# Shaping a nanobody against an excinuclease subunit-like protein

The target, an excinuclease ABC, C subunit-like sequence from Caulobacteraceae: MAFYTYTLASRRNGTLYTGSTDDLIARVSQHKAKTFQGFTAQYGVDQLVWFEVHDSRDGAFRRERQIKKWKRRWKVQMIEENNPDWRDLYDEVRLGDLKDASDWVPACAGMSGVKNDG

The starting nanobody: QVQLVESGGGLVQPGGSLRLSCAASGFFFRFSGMTWVRQAPGKGPEWIAVIYGAGRIERTDSTKGRFTISRDNAKNTLYLQMTSLKPEDTALYYCAKFQFGVPEFPYRGPGTQVTVSS

In silico complex, binder last:
């Protein structure tokens, strides 16, 4: 079972939020849903700009607490090492998970555009 | 579970070449920095090189450009091409997931032995 430490941003060099979770996609989806429903939609901190996989919940949580103590410039450096353009990684992680985890069967040609969620 | 498994080590004569591989699973390889480290008998670990998710590379000066780190994100595989091998390159070589601000390598493989002798 995988655990995650993650950082959200409102925009390039914007407001940062660091957290931990056992379900990265669900947690980021919750942040995005609150932005849509909230009073500050244009200022929402919901762009997934960095994340890290851990084998334990405690490991992910300790990493979160470590990162929260850092000066902003270290957080920015951490983000930019693997994401220099501050891209929102949410769709790439979500769609990559679907491709990597799904039993894709191209032989179902007559069912194009129909997707069964298990 | 983060898993890293190295291969490609062995016995080689001075001046020879080896290509080490590191198969990765349990995390999103393409969004992670990856590194090679070696440990010679009776010595502490020595960092060799890192390749970040965006492709930037940093290398130690001690190998004088004889070693090239690379990655294949489609295969979740990290490589180390070693050339002009010398007896002082004899060591256990392991790959690790790079973590900004962490001086140790908690997510590492068991390593592959490289022995350079006549």

The site offers a nonpolar patch at target F51, L89 and V93, and another at W70, W74 and M78. Polar target residues, including E52, D55, R63, E81 and N82, also take part. Numbering is sequential along each chain, with no antibody scheme, and edits always refer to the binder.

All structures and outcomes here are computed predictions, untested by experiment.

## CDR1 and CDR3 at the nonpolar patches

Is R30T/F31N something I'd regret ordering, binding-wise?

Prediction: Probably; binding gets far worse. Binder F31 rests against target F51, L89, E92 and V93, while binder R30 hydrogen-bonds to the E92 backbone. The variant has no reliable pose, perhaps because smaller polar side chains cannot replace those contacts.

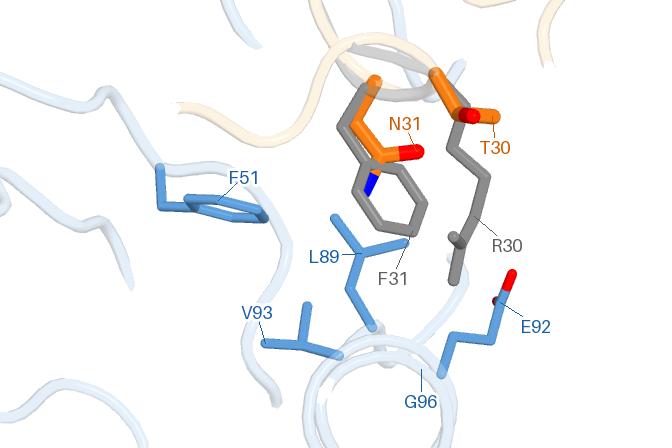
R30T/F31N overlaid on the earlier pose near target F51, L89 and E92, with old side chains gray, new ones orange and target residues blue. The close-ups each come from a single predicted structure, whose polar contacts are dashed; only those that persist from model to model count as bonds in the text.

Does F27D/G53N/F100D make the nanobody less effective at binding?

Prediction: Yes, far less effective. Binder F27 meets target V53, the binder's G53 backbone bonds to target N82, and binder F100 covers the W70 patch. Added charge near nonpolar surfaces may hurt, but the new pose is too uncertain to tell.

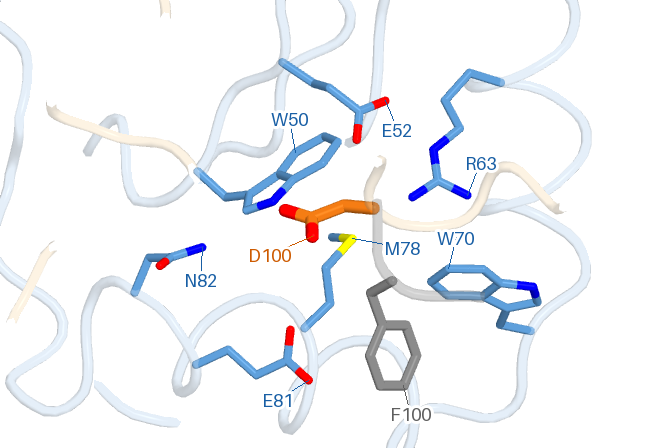
F100D overlaid on the earlier pose near target R63, W70 and M78.

Would F31Q/Q99N bind any differently from the best design so far?

Prediction: Yes, much more weakly. Glutamine replaces the ring on the target's F51 patch, and asparagine may be too short to keep binder Q99's hydrogen bond to target E52. No dependable pose emerges.

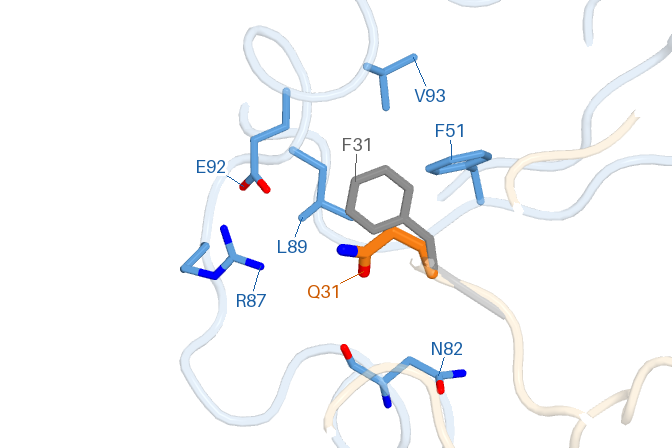
F31Q overlaid on the earlier pose near target F51, L89 and V93.

F27W/F28W would impair recognition of the target. True?

Prediction: True, recognition would be impaired. Binder W27 still meets target V53, while binder W28 keeps target F51, V93 and D97 and adds Y4 and V53. The pose shifts, so the larger rings may fit awkwardly despite touching more.

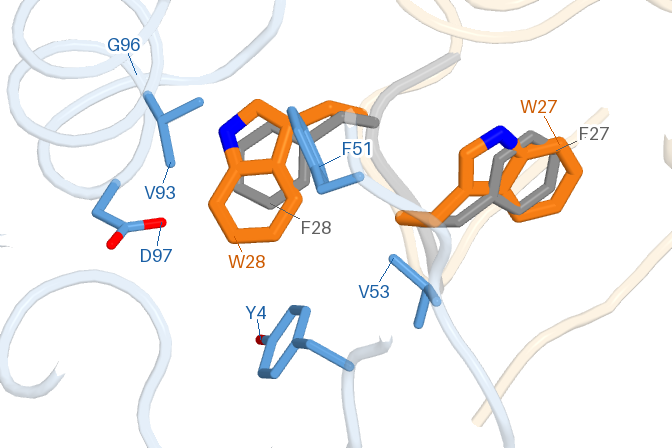
F27W/F28W near target Y4, F51 and V53, with the old binder overlaid on the new pose.

Would I regret ordering F31V/Q99I?

Prediction: Probably; binding gets far worse. The variant cannot be placed confidently. Valine is nonpolar but may be too small to cover the target's F51 patch, and isoleucine has no polar group to bond to target E52.

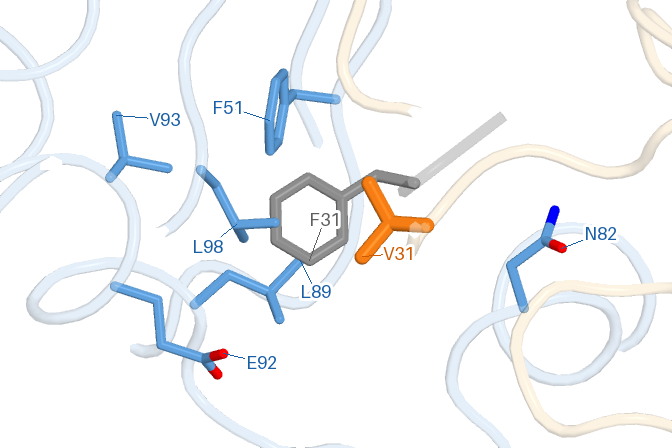
F31V near target F51, L89 and V93.

Does R30V/F100N/V102Y render the binder less effective?

Prediction: Yes, much less effective. The edits remove the arginine that bonds to target E92 and the ring on the target's W70 patch, while adding bulk near target R63 and Q66. Without a trustworthy pose, the cause stays open.

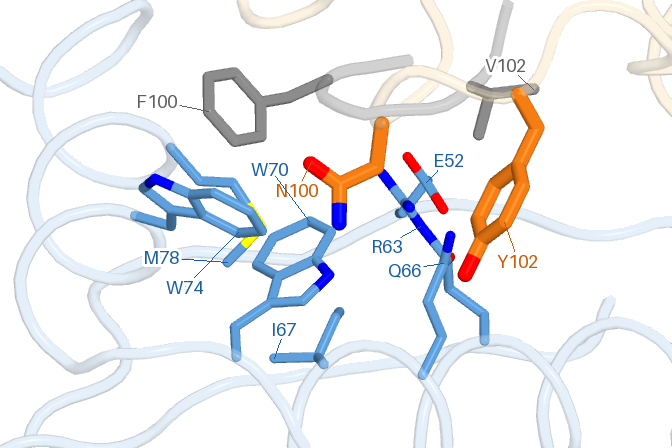
F100N/V102Y overlaid on the earlier pose near target R63, Q66 and W70.

Would F31H/G33T/Q99H change how the nanobody binds?

Prediction: Yes, it binds far more weakly. No clear pose results. Histidine keeps a ring at binder position 31 but may be too polar there. Threonine could also crowd target N82, and the glutamine partner of target E52 is gone.

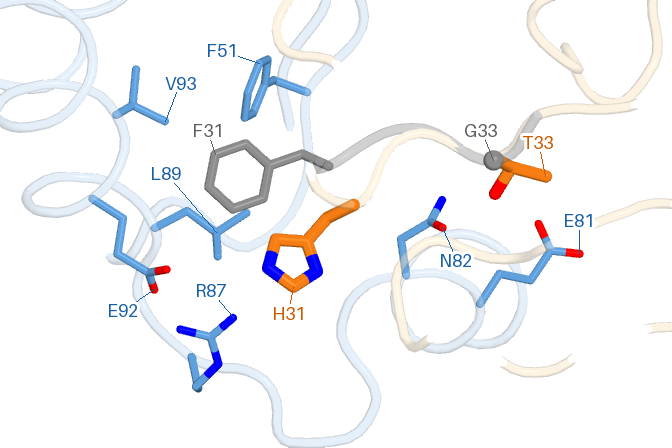
F31H/G33T overlaid on the earlier pose near target F51, N82 and L89.

## CDR3 and CDR2 around target E81

F98H/F100E would impair recognition. True?

Prediction: Not true; recognition stays about steady. Binder E100 keeps the backbone hydrogen bond to target R63 and contact with W70, but loses the rest of that patch and approaches the like-charged target E81. A new salt bridge from binder R30 to target E92 and a backbone bond from binder G101 to target Q66 may compensate. The starting nanobody remains the best design so far.

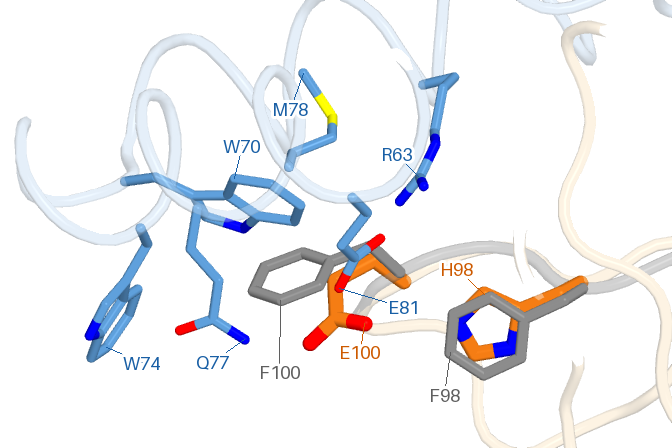
F98H/F100E near target R63, W70 and E81.

Is R56Y/F100V an order I'd regret?

Prediction: Probably; binding gets far worse. Binder R56 only grazes target E81, whereas binder F100 spans target W70, W74, Q77, M78 and E81. Losing the ring therefore seems the likelier cause, though the variant's pose is unresolved.

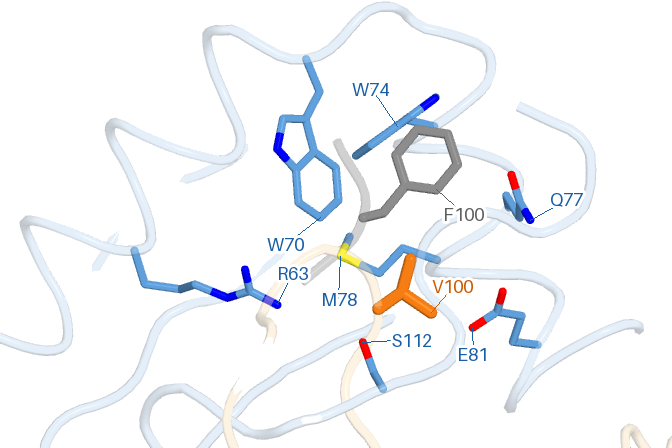
F100V near target W70, W74 and M78.

Does Y52F/G53A/Q99I make binding less effective?

Prediction: Yes, less effective. Binder F52 still meets target E81 and binder A53 adds contact with target N82, but binder I99 gives up the hydrogen bond to target E52. The pose shifts, breaking bonds to the target's E92 and D55 backbones, which may add to the cost.

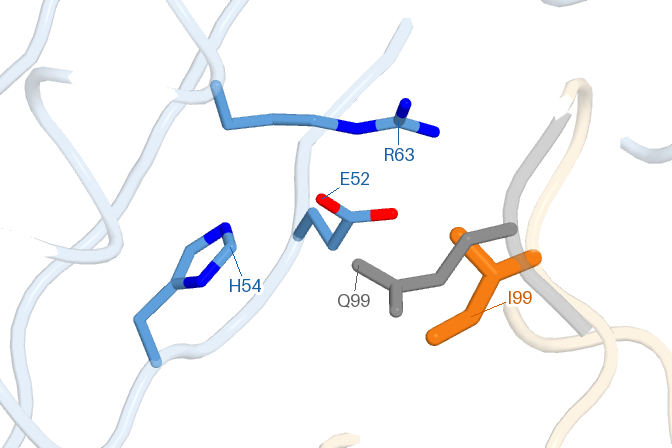
Q99I near target E52, H54 and R63.

Would S32A/Y52F/F98Y bind any differently from the best design so far?

Prediction: Yes, more strongly. Binder F98 only skims target E81, whereas Y98 lies against it and hydrogen-bonds to it in a shifted pose. Binder F52 adds contact with target N82, which binder position 32 still just brushes. Pairing a hydroxyl with a carboxylate plausibly helps, though no edit is tested alone. All three are carried forward.

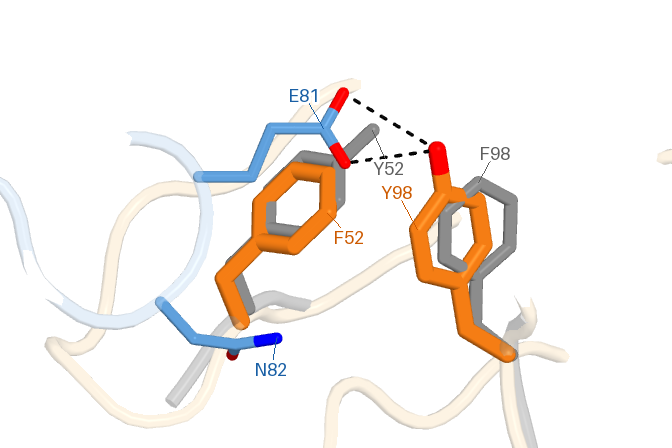
Y52F/F98Y near target E81 and N82.

## From target D55 across to N82

F28Y/Q99Y/Y107S would impair recognition. True?

Prediction: True, recognition would suffer. Binder Y28 gains a hydrogen bond to target D97, but binder Y99 lacks the one to target E52. Serine also gives up binder Y107's bonds to target H54 and D55, and the pose shifts, loosening binder V2 and K97. These losses seem to outweigh the gain.

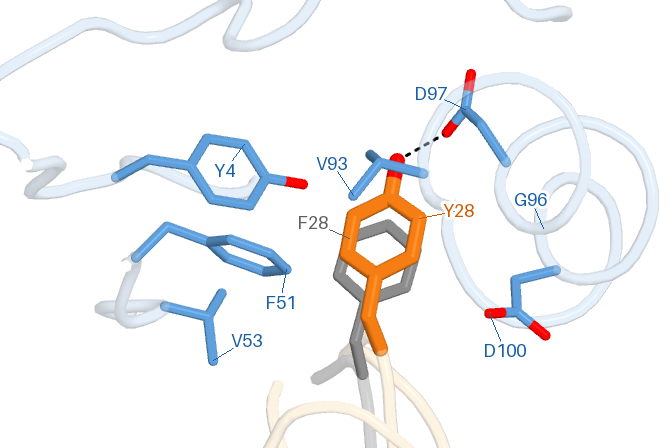
F28Y near target Y4, F51 and D97.

Would I regret ordering F52L/A54Q/F100I/Y107H?

Prediction: Probably; binding gets much worse. The rings facing target N82, W70 and D55 all give way to smaller side chains, while the alanine against target P84 grows. Lost surface fit may explain why no credible pose appears.

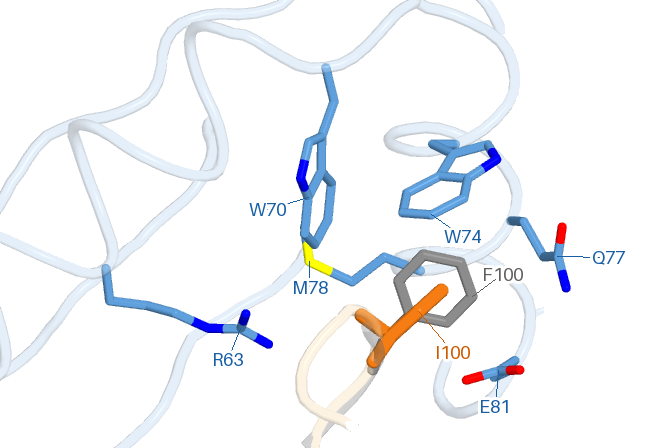
F100I overlaid on the earlier pose near target W70, W74 and M78.

Does G33K/F52L/F100Y/V102A render the binder less effective?

Prediction: Yes, far less effective. Binder G33 now bonds to target N82 through its backbone, so lysine may lack room. Leucine removes a ring from that same area, and tyrosine adds a hydroxyl at the target's W70 patch. The pose is too uncertain to confirm any cause.

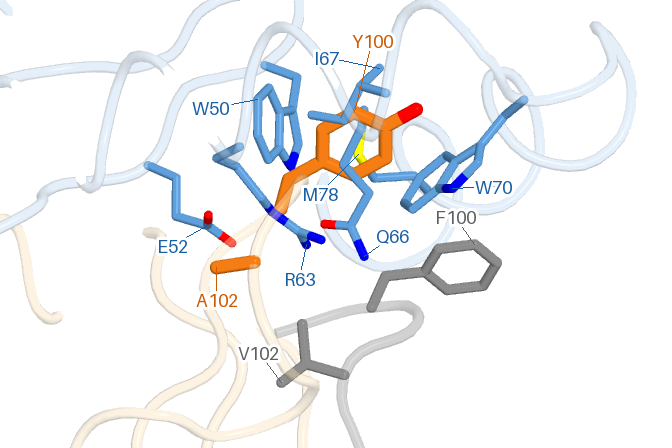
F100Y/V102A overlaid on the earlier pose near target R63, W70 and M78.

Would F52Y/Y98F/Q99I change how the nanobody binds?

Prediction: Yes, it binds far more weakly. The edits strip away the groups on binder Y98 and Q99 that hydrogen-bond to target E81 and E52. Losing them together may be why no reliable pose remains.

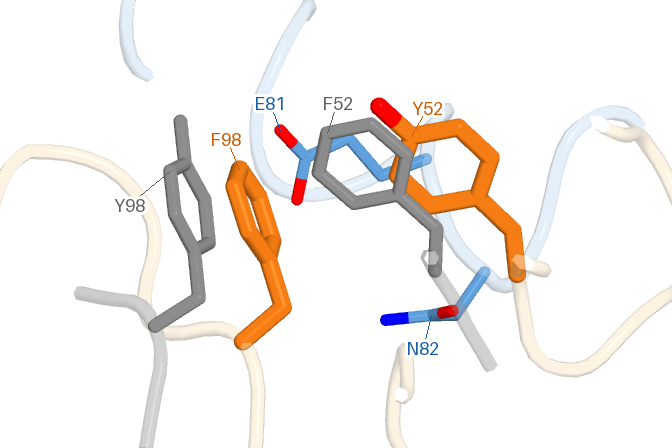
F52Y/Y98F near target E81 and N82.

## CDR2 and the fringe of CDR3

G53M/A54G/E58N/Q99I would impair recognition. True?

Prediction: Not true; recognition would improve. As the pose shifts, binder M53 keeps the backbone bond to target N82 and stretches across N82, N83 and L89, while binder R56 gains a bond to the target's E81 backbone. Binder G54 lets go of target P84, binder N58 makes no lasting contact, and binder I99 only grazes target E52. Methionine's reach is thus the likeliest benefit. All four edits are carried forward.

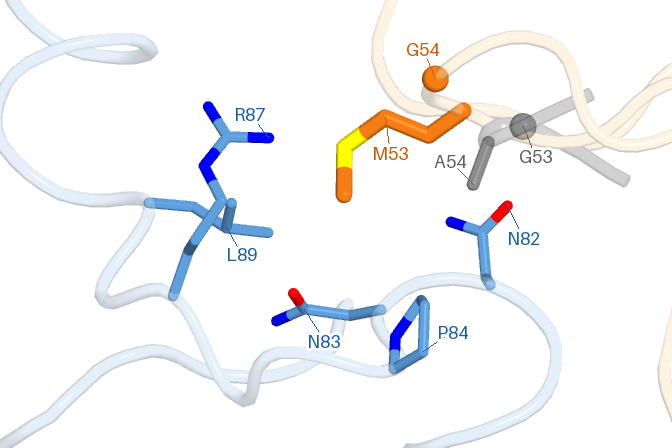
G53M/A54G near target N82, P84 and L89.

Is V102T/P103E something I'd regret ordering?

Prediction: No, it improves binding. Neither new residue holds a target contact, so the effect seems indirect, perhaps through loop shape. In the shifted pose, binder I99 settles against target E52, binder F100 regains target W74, and binder K97 again bonds to the target's V53 backbone. Both edits are carried forward.

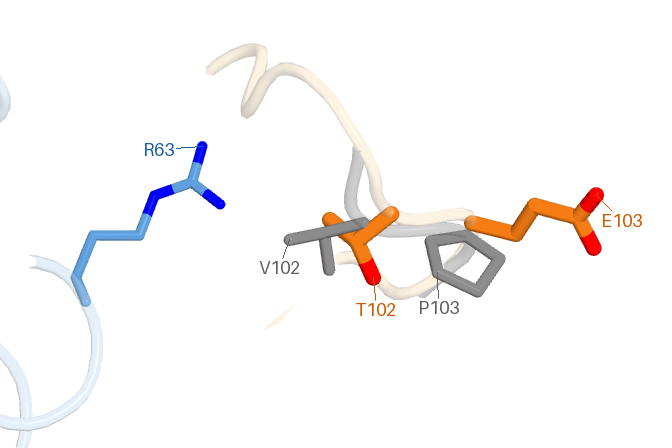
V102T/P103E with target R63.

Does F52Y/M53G/Y98F/I99Q make binding less effective?

Prediction: Yes, far less effective. Glycine abandons methionine's side-chain contacts with target N82, N83 and L89, and binder F98 cannot hydrogen-bond to target E81. Binder Y52 bonds to E81 instead, apparently without making up the loss, and binder Q99 touches target E52 without recovering its original bond.

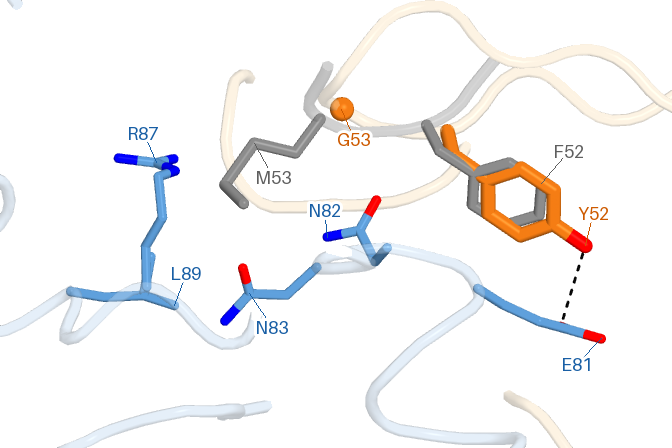
F52Y/M53G near target E81, N82 and L89.

Would G33E/F52E/G101R bind any differently from the best design so far?

Prediction: Yes, much more weakly. Glutamates replace a glycine and a ring close to target N82, where neighboring E81 may repel them, and arginine may crowd target W74. There is no dependable pose to check either idea.

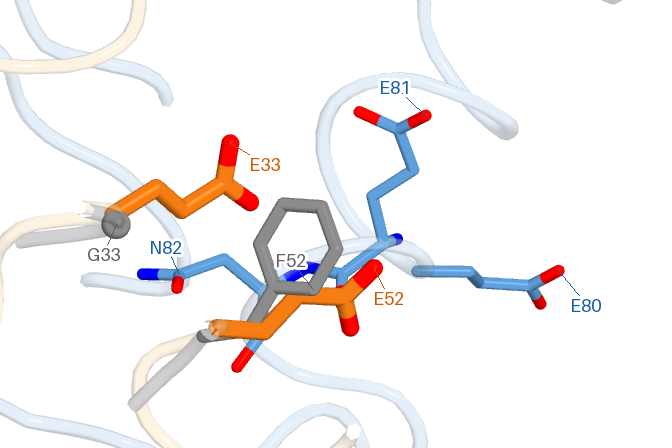
G33E/F52E overlaid on the earlier pose near target E80, E81 and N82.

## The whole interface

The best design overall carries S32A/Y52F/G53M/A54G/E58N/F98Y/Q99I/V102T/P103E. Its interface is confidently modelled, and it is predicted to bind far better than the start.

Its sequence: QVQLVESGGGLVQPGGSLRLSCAASGFFFRFAGMTWVRQAPGKGPEWIAVIFMGGRINRTDSTKGRFTISRDNAKNTLYLQMTSLKPEDTALYYCAKYIFGTEEFPYRGPGTQVTVSS

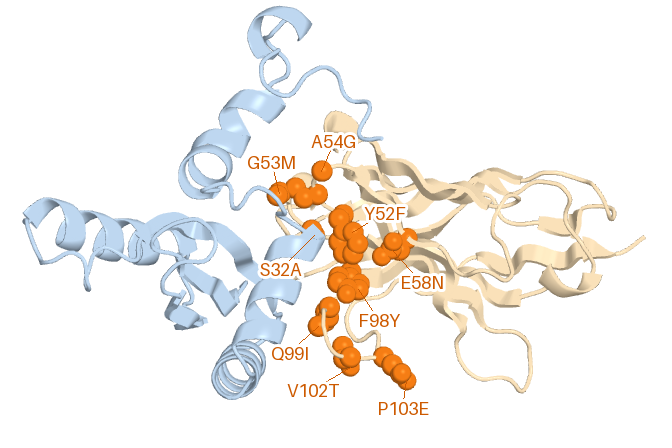
The final complex, with the target pale blue, the binder pale orange and side chains that differ from the start as orange spheres.

What does this target want from a binder?

The predictions favor phenylalanines at binder positions 27, 28 and 31, covering target V53 and the F51 patch. Binder F100 suits the target's W70 patch, although glutamate is tolerated there alongside F98H. Binder V2, K97 and Y107 supply hydrogen bonds along target V53 to D55.

Around target E81 and N82, the favored binder combination is a ring at F52, a long nonpolar side chain at M53 and a hydrogen-bond donor at Y98. Binder T102 and E103 appear to help indirectly as a pair, while Q99I turns up in both gains and losses.

The predictions argue against small or polar residues at binder position 31, paired tryptophans at 27 and 28, replacing G33, shortening Y107 and most replacements of F100. Each warning rests on combined edits, so the share of any one position remains an inference.